User: The target is an RHS repeat protein from Oceanospirillales, possibly a single domain of it: MTFTHDEYFQPLSLTTEDGSITYIYDDQKRLTQVKSNWRGQSSSKFYFYENILFPRHLTGIVDEKGKRFATWKYDYHGRAISSYHGNEIEKLSIVYNTDGTTTVTNALGKQTVYHYTVINGIRKVVRIEGQSSHNCPASNSSYTYNDRGQINTQTDEKGIVTAYKYNDRGLEIKKTEAQGTTEERIILTDWHSDFRLPVKVTEPSRVIEYQYDEKGRLIGQQELPGS
The starting design is an 88-residue minibinder: MSKKLNLTIYGKNFEEDFNSVVIAFSILDEFREKFPEGLAEVILKLKVEDPENKELIEDFVLTFYPGADMEYDEEKGILTIYLSPDSQ

Co-folded model of the target and the binder:
């Protein structure tokens, strides 16, 4: 897999043995086309910037058949207030509330409220609150974070907890799915000392080991029984 | 053998840096389409000095890619966005 970029460090191409993907820009350095040549088949996606006040904000994507399959609209501050596919299919509407929360309304009229906290100068989602609707009870999912702003726990709508632990390099070394339940699943990862590449993944029923050369290329993989 | 993508993209400082975010998500979308069982991590680094532009990027990412991690280095003015197939 080979990646190239232009003199502005913007991506130009991604090449594999199966084909290539080419990124095309206008004179203002905006992405306007992604061209795929994959296993001898060509296709393109075209990117549009139709907002006069915010000319670098993406407003539309048109597929290789000429169909506009994605649209974004923005308020006069430049914040996205709606998105949809085709002719308003799967429309999302977004309201930025004065208390700092965000309300998203889907095409069925279901509202979701996003709650945030600030960690190290960046907003993090701490709770996703789904409003009740006909035959659908209210739901919540929530997140906790470590001091570095990485996810410590995620609690889904059913109250199922996924917990994470990290090493000093900030790499995920432990994931506990369904923590504290009979379905609990622990995944351990040992990392290469020089690359962000796993060298060992320990699952309940198996251990997967990976070997790499000095350039980080995969040269071996084997599965061992779990303990 | 599964395909892996580990990529760091360095965006440029523009008053409206959505284009660098658009590029990063376009790379992930193409990778997901071509290698649906593949592993990917794209790290986007932006120098964002205007607080208003930073807030606009945060609003977009938090709304459409709530699974993405972000961090900000206030001294260097660098916003880092960690993207994977699970970011949407």
């Amino acid at each position: 897999m080979t990646f190239t970029h232009d003199e502005y460090f913007q991506p130009l191409s991604l090449t594999t043995e199966d084909g290539s993907i080419t990124y095309i820009y206008d004179d203002q350095k905006r992405l306007t086309q992604v061209k795929s040549n994959w296993r001898g088949q060509s296709s393109s996606k075209f990117y549009f910037y139709e907002n006069i006040l915010f000319p670098r904000h993406l407003t539309g994507i048109v597929d290789e058949k000429g169909k506009r399959f994605a649209t974004w609209k923005y308020d006069y501050h430049g914040r996205a207030i709606s998105s949809y596919h085709g002719n308003e299919i799967e429309k999302l509407s977004i309201v930025y509330n004065t208390d700092g929360t965000t309300t998203v309304t889907n095409a069925l009229g279901k509202q979701t409220v996003y709650h945030y906290t600030v960690i190290n100068g960046i907003r993090k989602v701490v709770r996703i609150e789904g409003q009740s609707s006909h035959n659908c009870p209210a739901s919540n999912s929530s997140y906790t974070y470590n001091d570095r702003g990485q996810i410590n726990t995620q609690t889904d709508e059913k109250g199922i907890v996924t917990a994470y632990k990290y090493n000093d390099r900030g790499l995920e070394i432990k994931k506990t799915e369904a923590q504290g339940t009979t379905e609990e699943r622990i995944i351990l990862t040992d990392w290469h000392s020089d690359f962000r590449l796993p060298v060992k993944v320990t699952e309940p029923s198996r251990v997967i080991e990976y070997q790499y050369d000095e350039k980080g290329r995969l040269i071996g993989q084997q599965e061992l029984p779990g303990s | 053998m599964s395909k892996k993508l580990n990529l760091t993209i360095y965006g440029k400082n523009f008053e409206e840096d959505f284009n660098s975010v658009v590029i990063a998500f376009s790379i992930l979308d193409e990778f997901r389409e071509k290698f649906p069982e593949g592993l990917a991590e794209v790290i986007l680094k932006l120098k964002v000095e205007d607080p208003e532009n930073k807030e606009l990027i945060e609003d977009f990412v938090l709304t459409f890619y709530p699974g993405a991690d972000m961090e900000y280095d206030e001294e260097k003015g660098i916003l880092t966005i960690y993207l994977s197939p699970d970011s949407q």
How does it sit?

Reply: All structures and binding outcomes here are computed predictions, not measurements. The binder's first helix lies across target strands, with Val22, Ile23 and Ile27 against a patch that includes the target's Tyr23, Tyr25 and Tyr47. Its second helix reaches the target's Trp72, Ile122 and Arg123. This design is our first parent.

User: What happens with Lys34Ala and Glu58Lys?

Reply: The mutant scores far below the parent. In helix 1, Ala34 loses the lysine's hydrogen bond to target Ser36 and its packing on Trp38. In helix 2, Lys58 replaces a salt bridge to target Arg123 with a like charge. Either could be costly, and neither is kept.

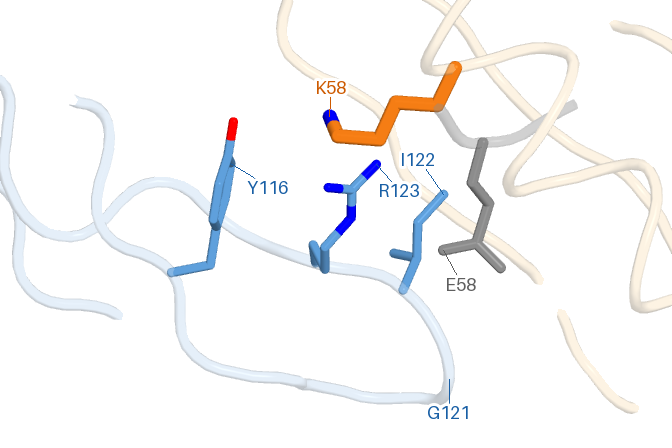
Glu58Lys near target Ile122 and Arg123, with the old side chain gray, the new one orange and target residues blue. Here and below, any dashes link polar atoms that lie close in one sampled model; the text follows the consensus of the predictions, so the two can differ.

User: And Lys34Ala with Phe31Asn?

Reply: That pair is inferior by the score. Phe31, in helix 1, rests on target Met1, whereas the small, polar asparagine only grazes Leu14 and Ile21. Ala34 again gives up its hold on target Ser36 and Trp38. Lost packing is a plausible cause, though the two changes cannot be separated.

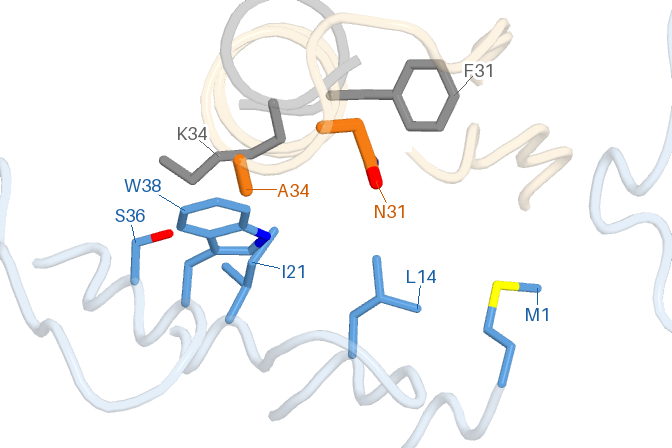
Lys34Ala and Phe31Asn with target Met1, Leu14, Ile21, Ser36 and Trp38.

User: What about Glu33Ala alone?

Reply: It scores about level with the parent, which stays. This helix 1 glutamate loses its salt bridge to target Lys45. The bridge seems dispensable, perhaps because the binder's Glu30 pairs with the same lysine.

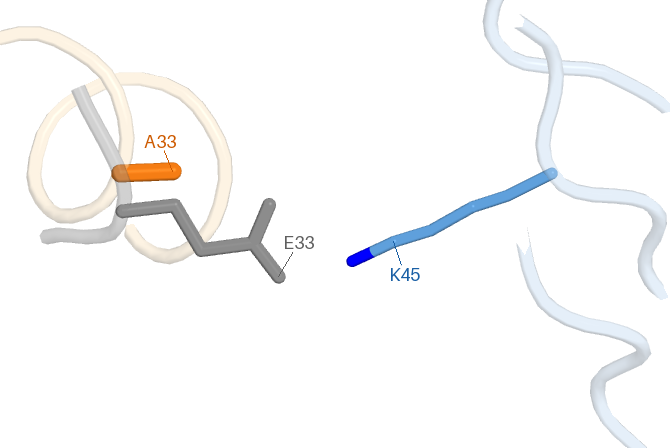
Glu33Ala beside target Lys45.

User: How do Glu16Val and Asn19Gln fare?

Reply: The score is essentially unchanged, so neither helix 1 change is adopted. Val16 meets target His57, where the glutamate only brushed Arg56. Gln19 preserves the amide's hydrogen bonds to target Tyr49 and the Leu31 backbone, along with packing on Arg30, suggesting room for a longer amide.

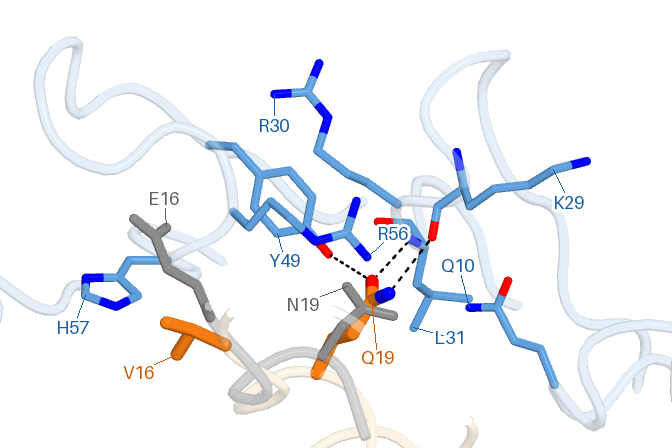
Asn19Gln and Glu16Val with target Arg30, Leu31, Tyr49, Arg56 and His57.

User: What does Tyr10Asn do?

Reply: It makes no real difference to the score, and the parent stays. Tyr10, in strand 1, only skims target Tyr8 and Phe9, and asparagine skims just Phe9. The ring apparently contributes little to the interface.

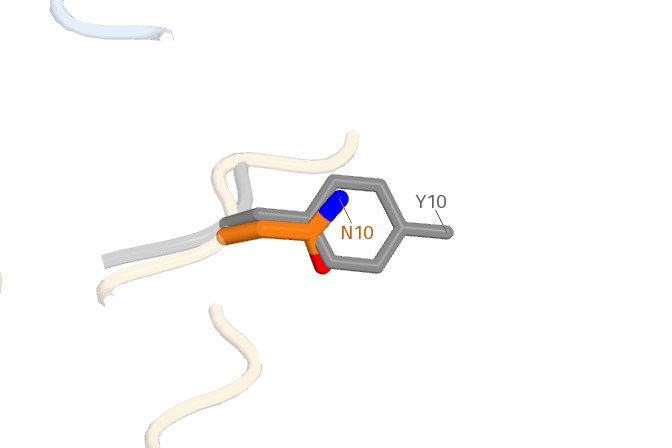
Tyr10Asn, with no target residue near enough to draw.

User: And Lys4Phe with Phe60Tyr?

Reply: This mutant scores above the parent and takes its place. In strand 1, Lys4 hardly engages target Pro198, Tyr210 and Tyr212, but phenylalanine packs against all three, as suits a ring among proline and aromatic side chains. In helix 2, Tyr60 has only light contacts where Phe60 leaned on target Trp72. The new packing makes Phe4 the likelier contributor, but no mutant isolates it.

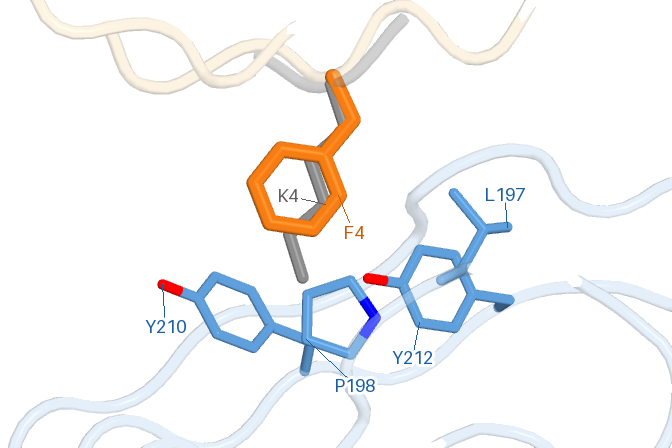
Lys4Phe with target Leu197, Pro198, Tyr210 and Tyr212.

User: On that parent, what about Asn6Asp and Glu33Lys?

Reply: The combination is computed to be unfavorable. In strand 1, Asp6 loses the asparagine's hydrogen bond to the target's Arg196 backbone and its packing on Leu197. Unlike an amide, a carboxylate cannot donate a hydrogen bond. Lys33 gains a salt bridge to target Glu64 but faces a like charge in Lys45. Since alanine was tolerated at 33, losing the old bridge is probably not the whole explanation.

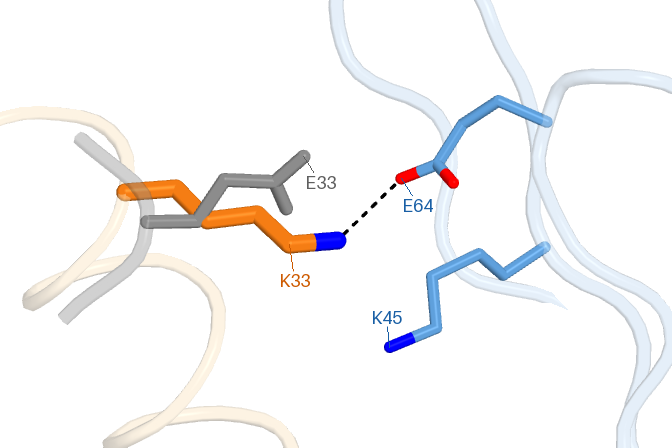
Glu33Lys with target Lys45 and Glu64.

User: How about Lys12Trp and Phe18Ile?

Reply: Together they score below the parent. Lys12, in the loop before helix 1, lies against target Tyr8, Gln10 and Lys29, while tryptophan finds no lasting contact. Ile18, in helix 1, still touches target His57, as phenylalanine did. The loop shows the clearer loss, though the smaller side chain at 18 may also matter.

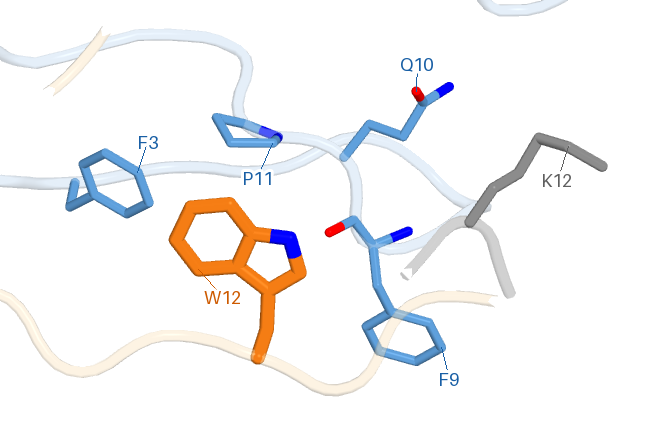
Lys12Trp near target Phe9, Gln10 and Pro11, with the old binder overlaid on the new pose.

User: What comes of Gly11Glu and Glu41Asp?

Reply: By the score, the mutant is inferior. Loop position 11 stays at the fringe of target Tyr8, and Asp41, in strand 2, keeps the salt bridge to target Arg196. These contacts do not explain the drop. Elsewhere, binder Ser2 and Asn6 lose hydrogen bonds, which may reflect a small shift in pose.

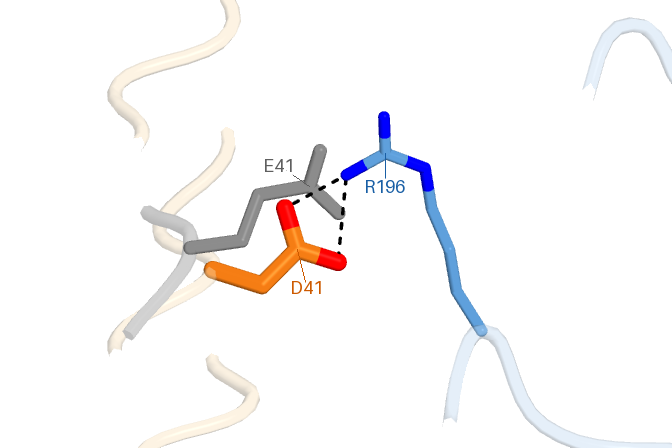
Glu41Asp beside target Arg196.

User: And Phe35Leu with Phe64Ser?

Reply: They score far below the parent. Leu35, in the loop after helix 1, maintains the contact with target Trp38. Phe64, in helix 2, fits against target Trp72, Ala80 and Ser83, whereas serine scarcely reaches Trp72. Uncovering that largely nonpolar patch is the likelier cost, although Leu35 may share the blame.

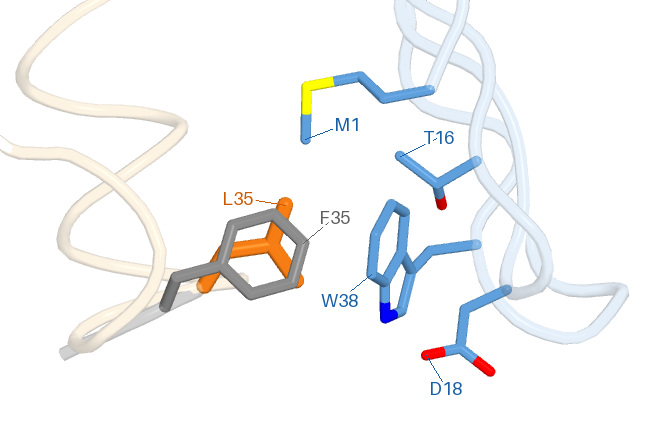
Phe35Leu with target Met1, Thr16, Asp18 and Trp38.

User: What about Lys12Tyr and Leu79Tyr?

Reply: These changes are computed to be unfavorable. Tyr12 loses the lysine's contacts with target Tyr8, Gln10 and Lys29, and Tyr79, in strand 4, loses the leucine's contact with target Ile122. Binder Phe4 also slips off target Tyr210 and Tyr212. Both rings tried at 12 disengage, hinting that a slender, flexible chain fits better, though each came with another change.

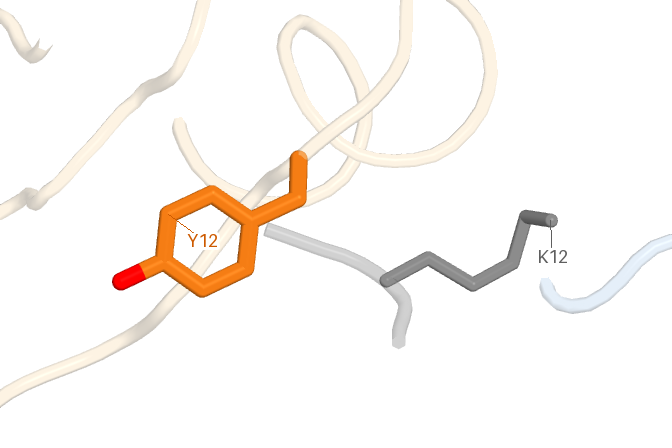
Lys12Tyr, with the old binder overlaid on the new pose and no target residue close enough to show.

User: How do Ile43Gln and Glu58Gln compare?

Reply: The parent scores above this mutant. In strand 2, Gln43 gives up most of the isoleucine's packing on target Arg196. Gln58 keeps the hydrogen bond to the target's Arg123 backbone but, being neutral, loses the salt bridge. Binder Glu55 picks one up, evidently without rescuing the design. With the Glu58Lys mutant, this suggests a preference for an acid at 58.

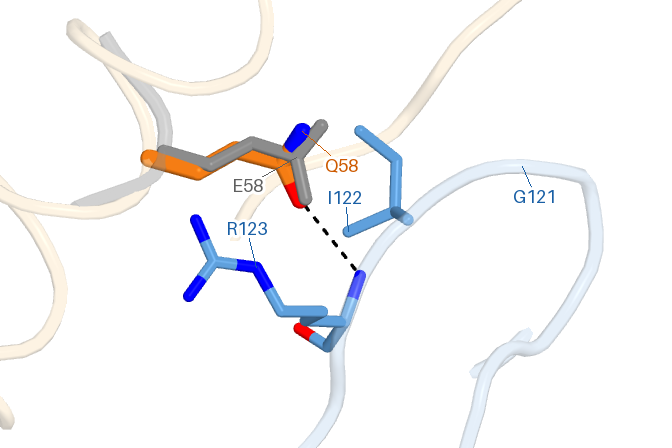
Glu58Gln with target Gly121, Ile122 and Arg123.

User: What does Gly67Leu do?

Reply: It is superior by the score and becomes the parent. Neither residue at this loop position makes steady contact with the target, so the effect is presumably indirect, perhaps through a less flexible loop. Elsewhere, binder Leu5 gains packing on target Phe3 and binder Glu16 pairs with target Lys29, while binder Asn19 loses its hydrogen bonds to target Leu31 and Tyr49. The contacts give no clear cause.

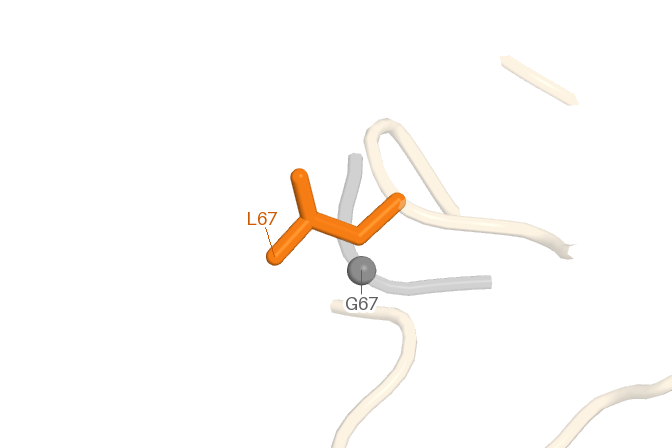
Gly67Leu, with no target residue within drawing range.

User: From there, what about Asn19Ala and Met70Phe?

Reply: The mutant scores below the parent. Asn19 now hydrogen-bonds to the backbone of target Gln28 and Lys29, which alanine's methyl group cannot do. In strand 3, Phe70 still meets target Ile122, but the backbone hydrogen bond to Lys124 disappears. Glutamine's earlier tolerance at 19 fits a role for the amide, though either loss could count.

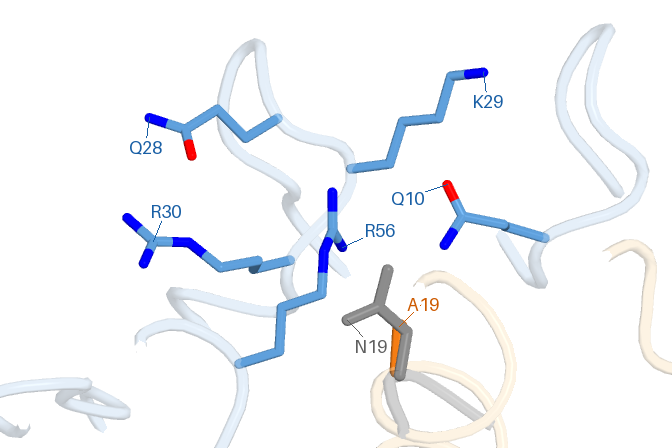
Asn19Ala with target Gln28, Lys29 and Arg30.

User: And Met1Gln with Ser26Glu?

Reply: The pair is computed to be strongly unfavorable. In the parent, the binder's terminal Met1 lies along target Leu218 through Gln221, and Ser26, in helix 1, sits against target Tyr47 and hydrogen-bonds to it. The mutant cannot be placed reliably, so its contacts are unknown. A larger, charged side chain may not fit at 26, and glutamine may suit the terminal patch less well than methionine.

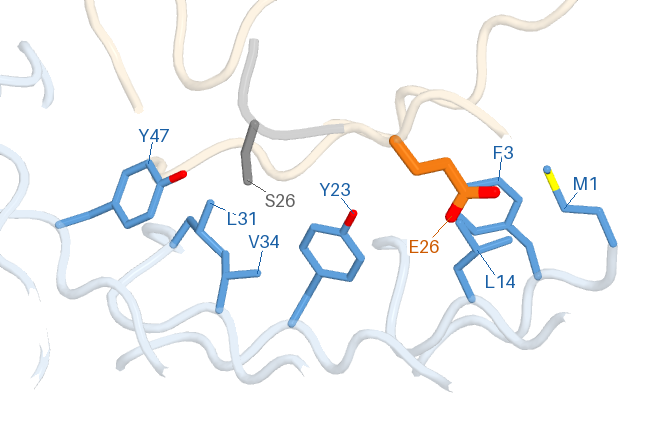
Ser26Glu near target Tyr23, Val34 and Tyr47, with the mutant overlaid on the earlier design's pose.

User: Which design comes out best overall?

Reply: The one carrying Lys4Phe, Phe60Tyr and Gly67Leu scores far above the start, with a confidently predicted interface: MSKFLNLTIYGKNFEEDFNSVVIAFSILDEFREKFPEGLAEVILKLKVEDPENKELIEDYVLTFYPLADMEYDEEKGILTIYLSPDSQ

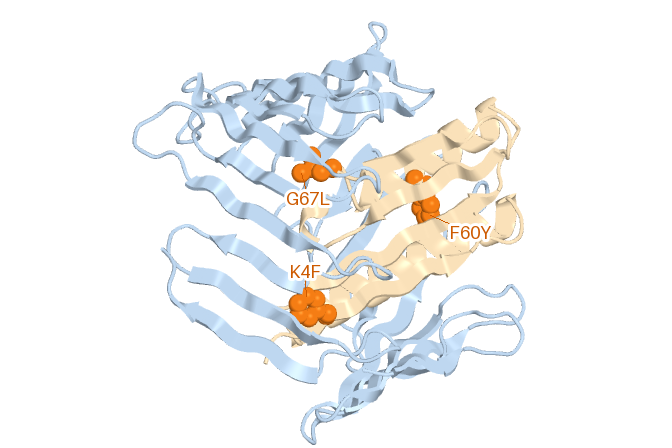
The final complex, with the target pale blue, the binder pale orange and side chains that differ from the start as orange spheres.

User: So what does this target want from a binder?

Reply: The predictions favor broad nonpolar packing supported by well-placed polar groups, though paired changes leave most individual contributions uncertain. In the final model, binder Val22, Ile23 and Ile27 cover the target's tyrosine-rich face, with a small hydroxyl at 26 against target Tyr47. Aromatic side chains suit position 4 at target Pro198 and Tyr210, 31 at target Met1, and 64 at target Trp72. Binder Tyr60 now hydrogen-bonds to the backbone of target Arg56 and Leu58, and leucine is favored over glycine at 67 despite lying off the interface.

Among polar residues, the predictions favor amides at 6 and 19, lysines at 12 and 34, and glutamate at 58 near target Arg123. Asparagine at 10 and alanine at 33 appear tolerable. They argue against rings at 12, small polar replacements for Phe31 or Phe64, a positive charge facing target Arg123, and replacing binder Met1 and Ser26 together with glutamine and glutamate.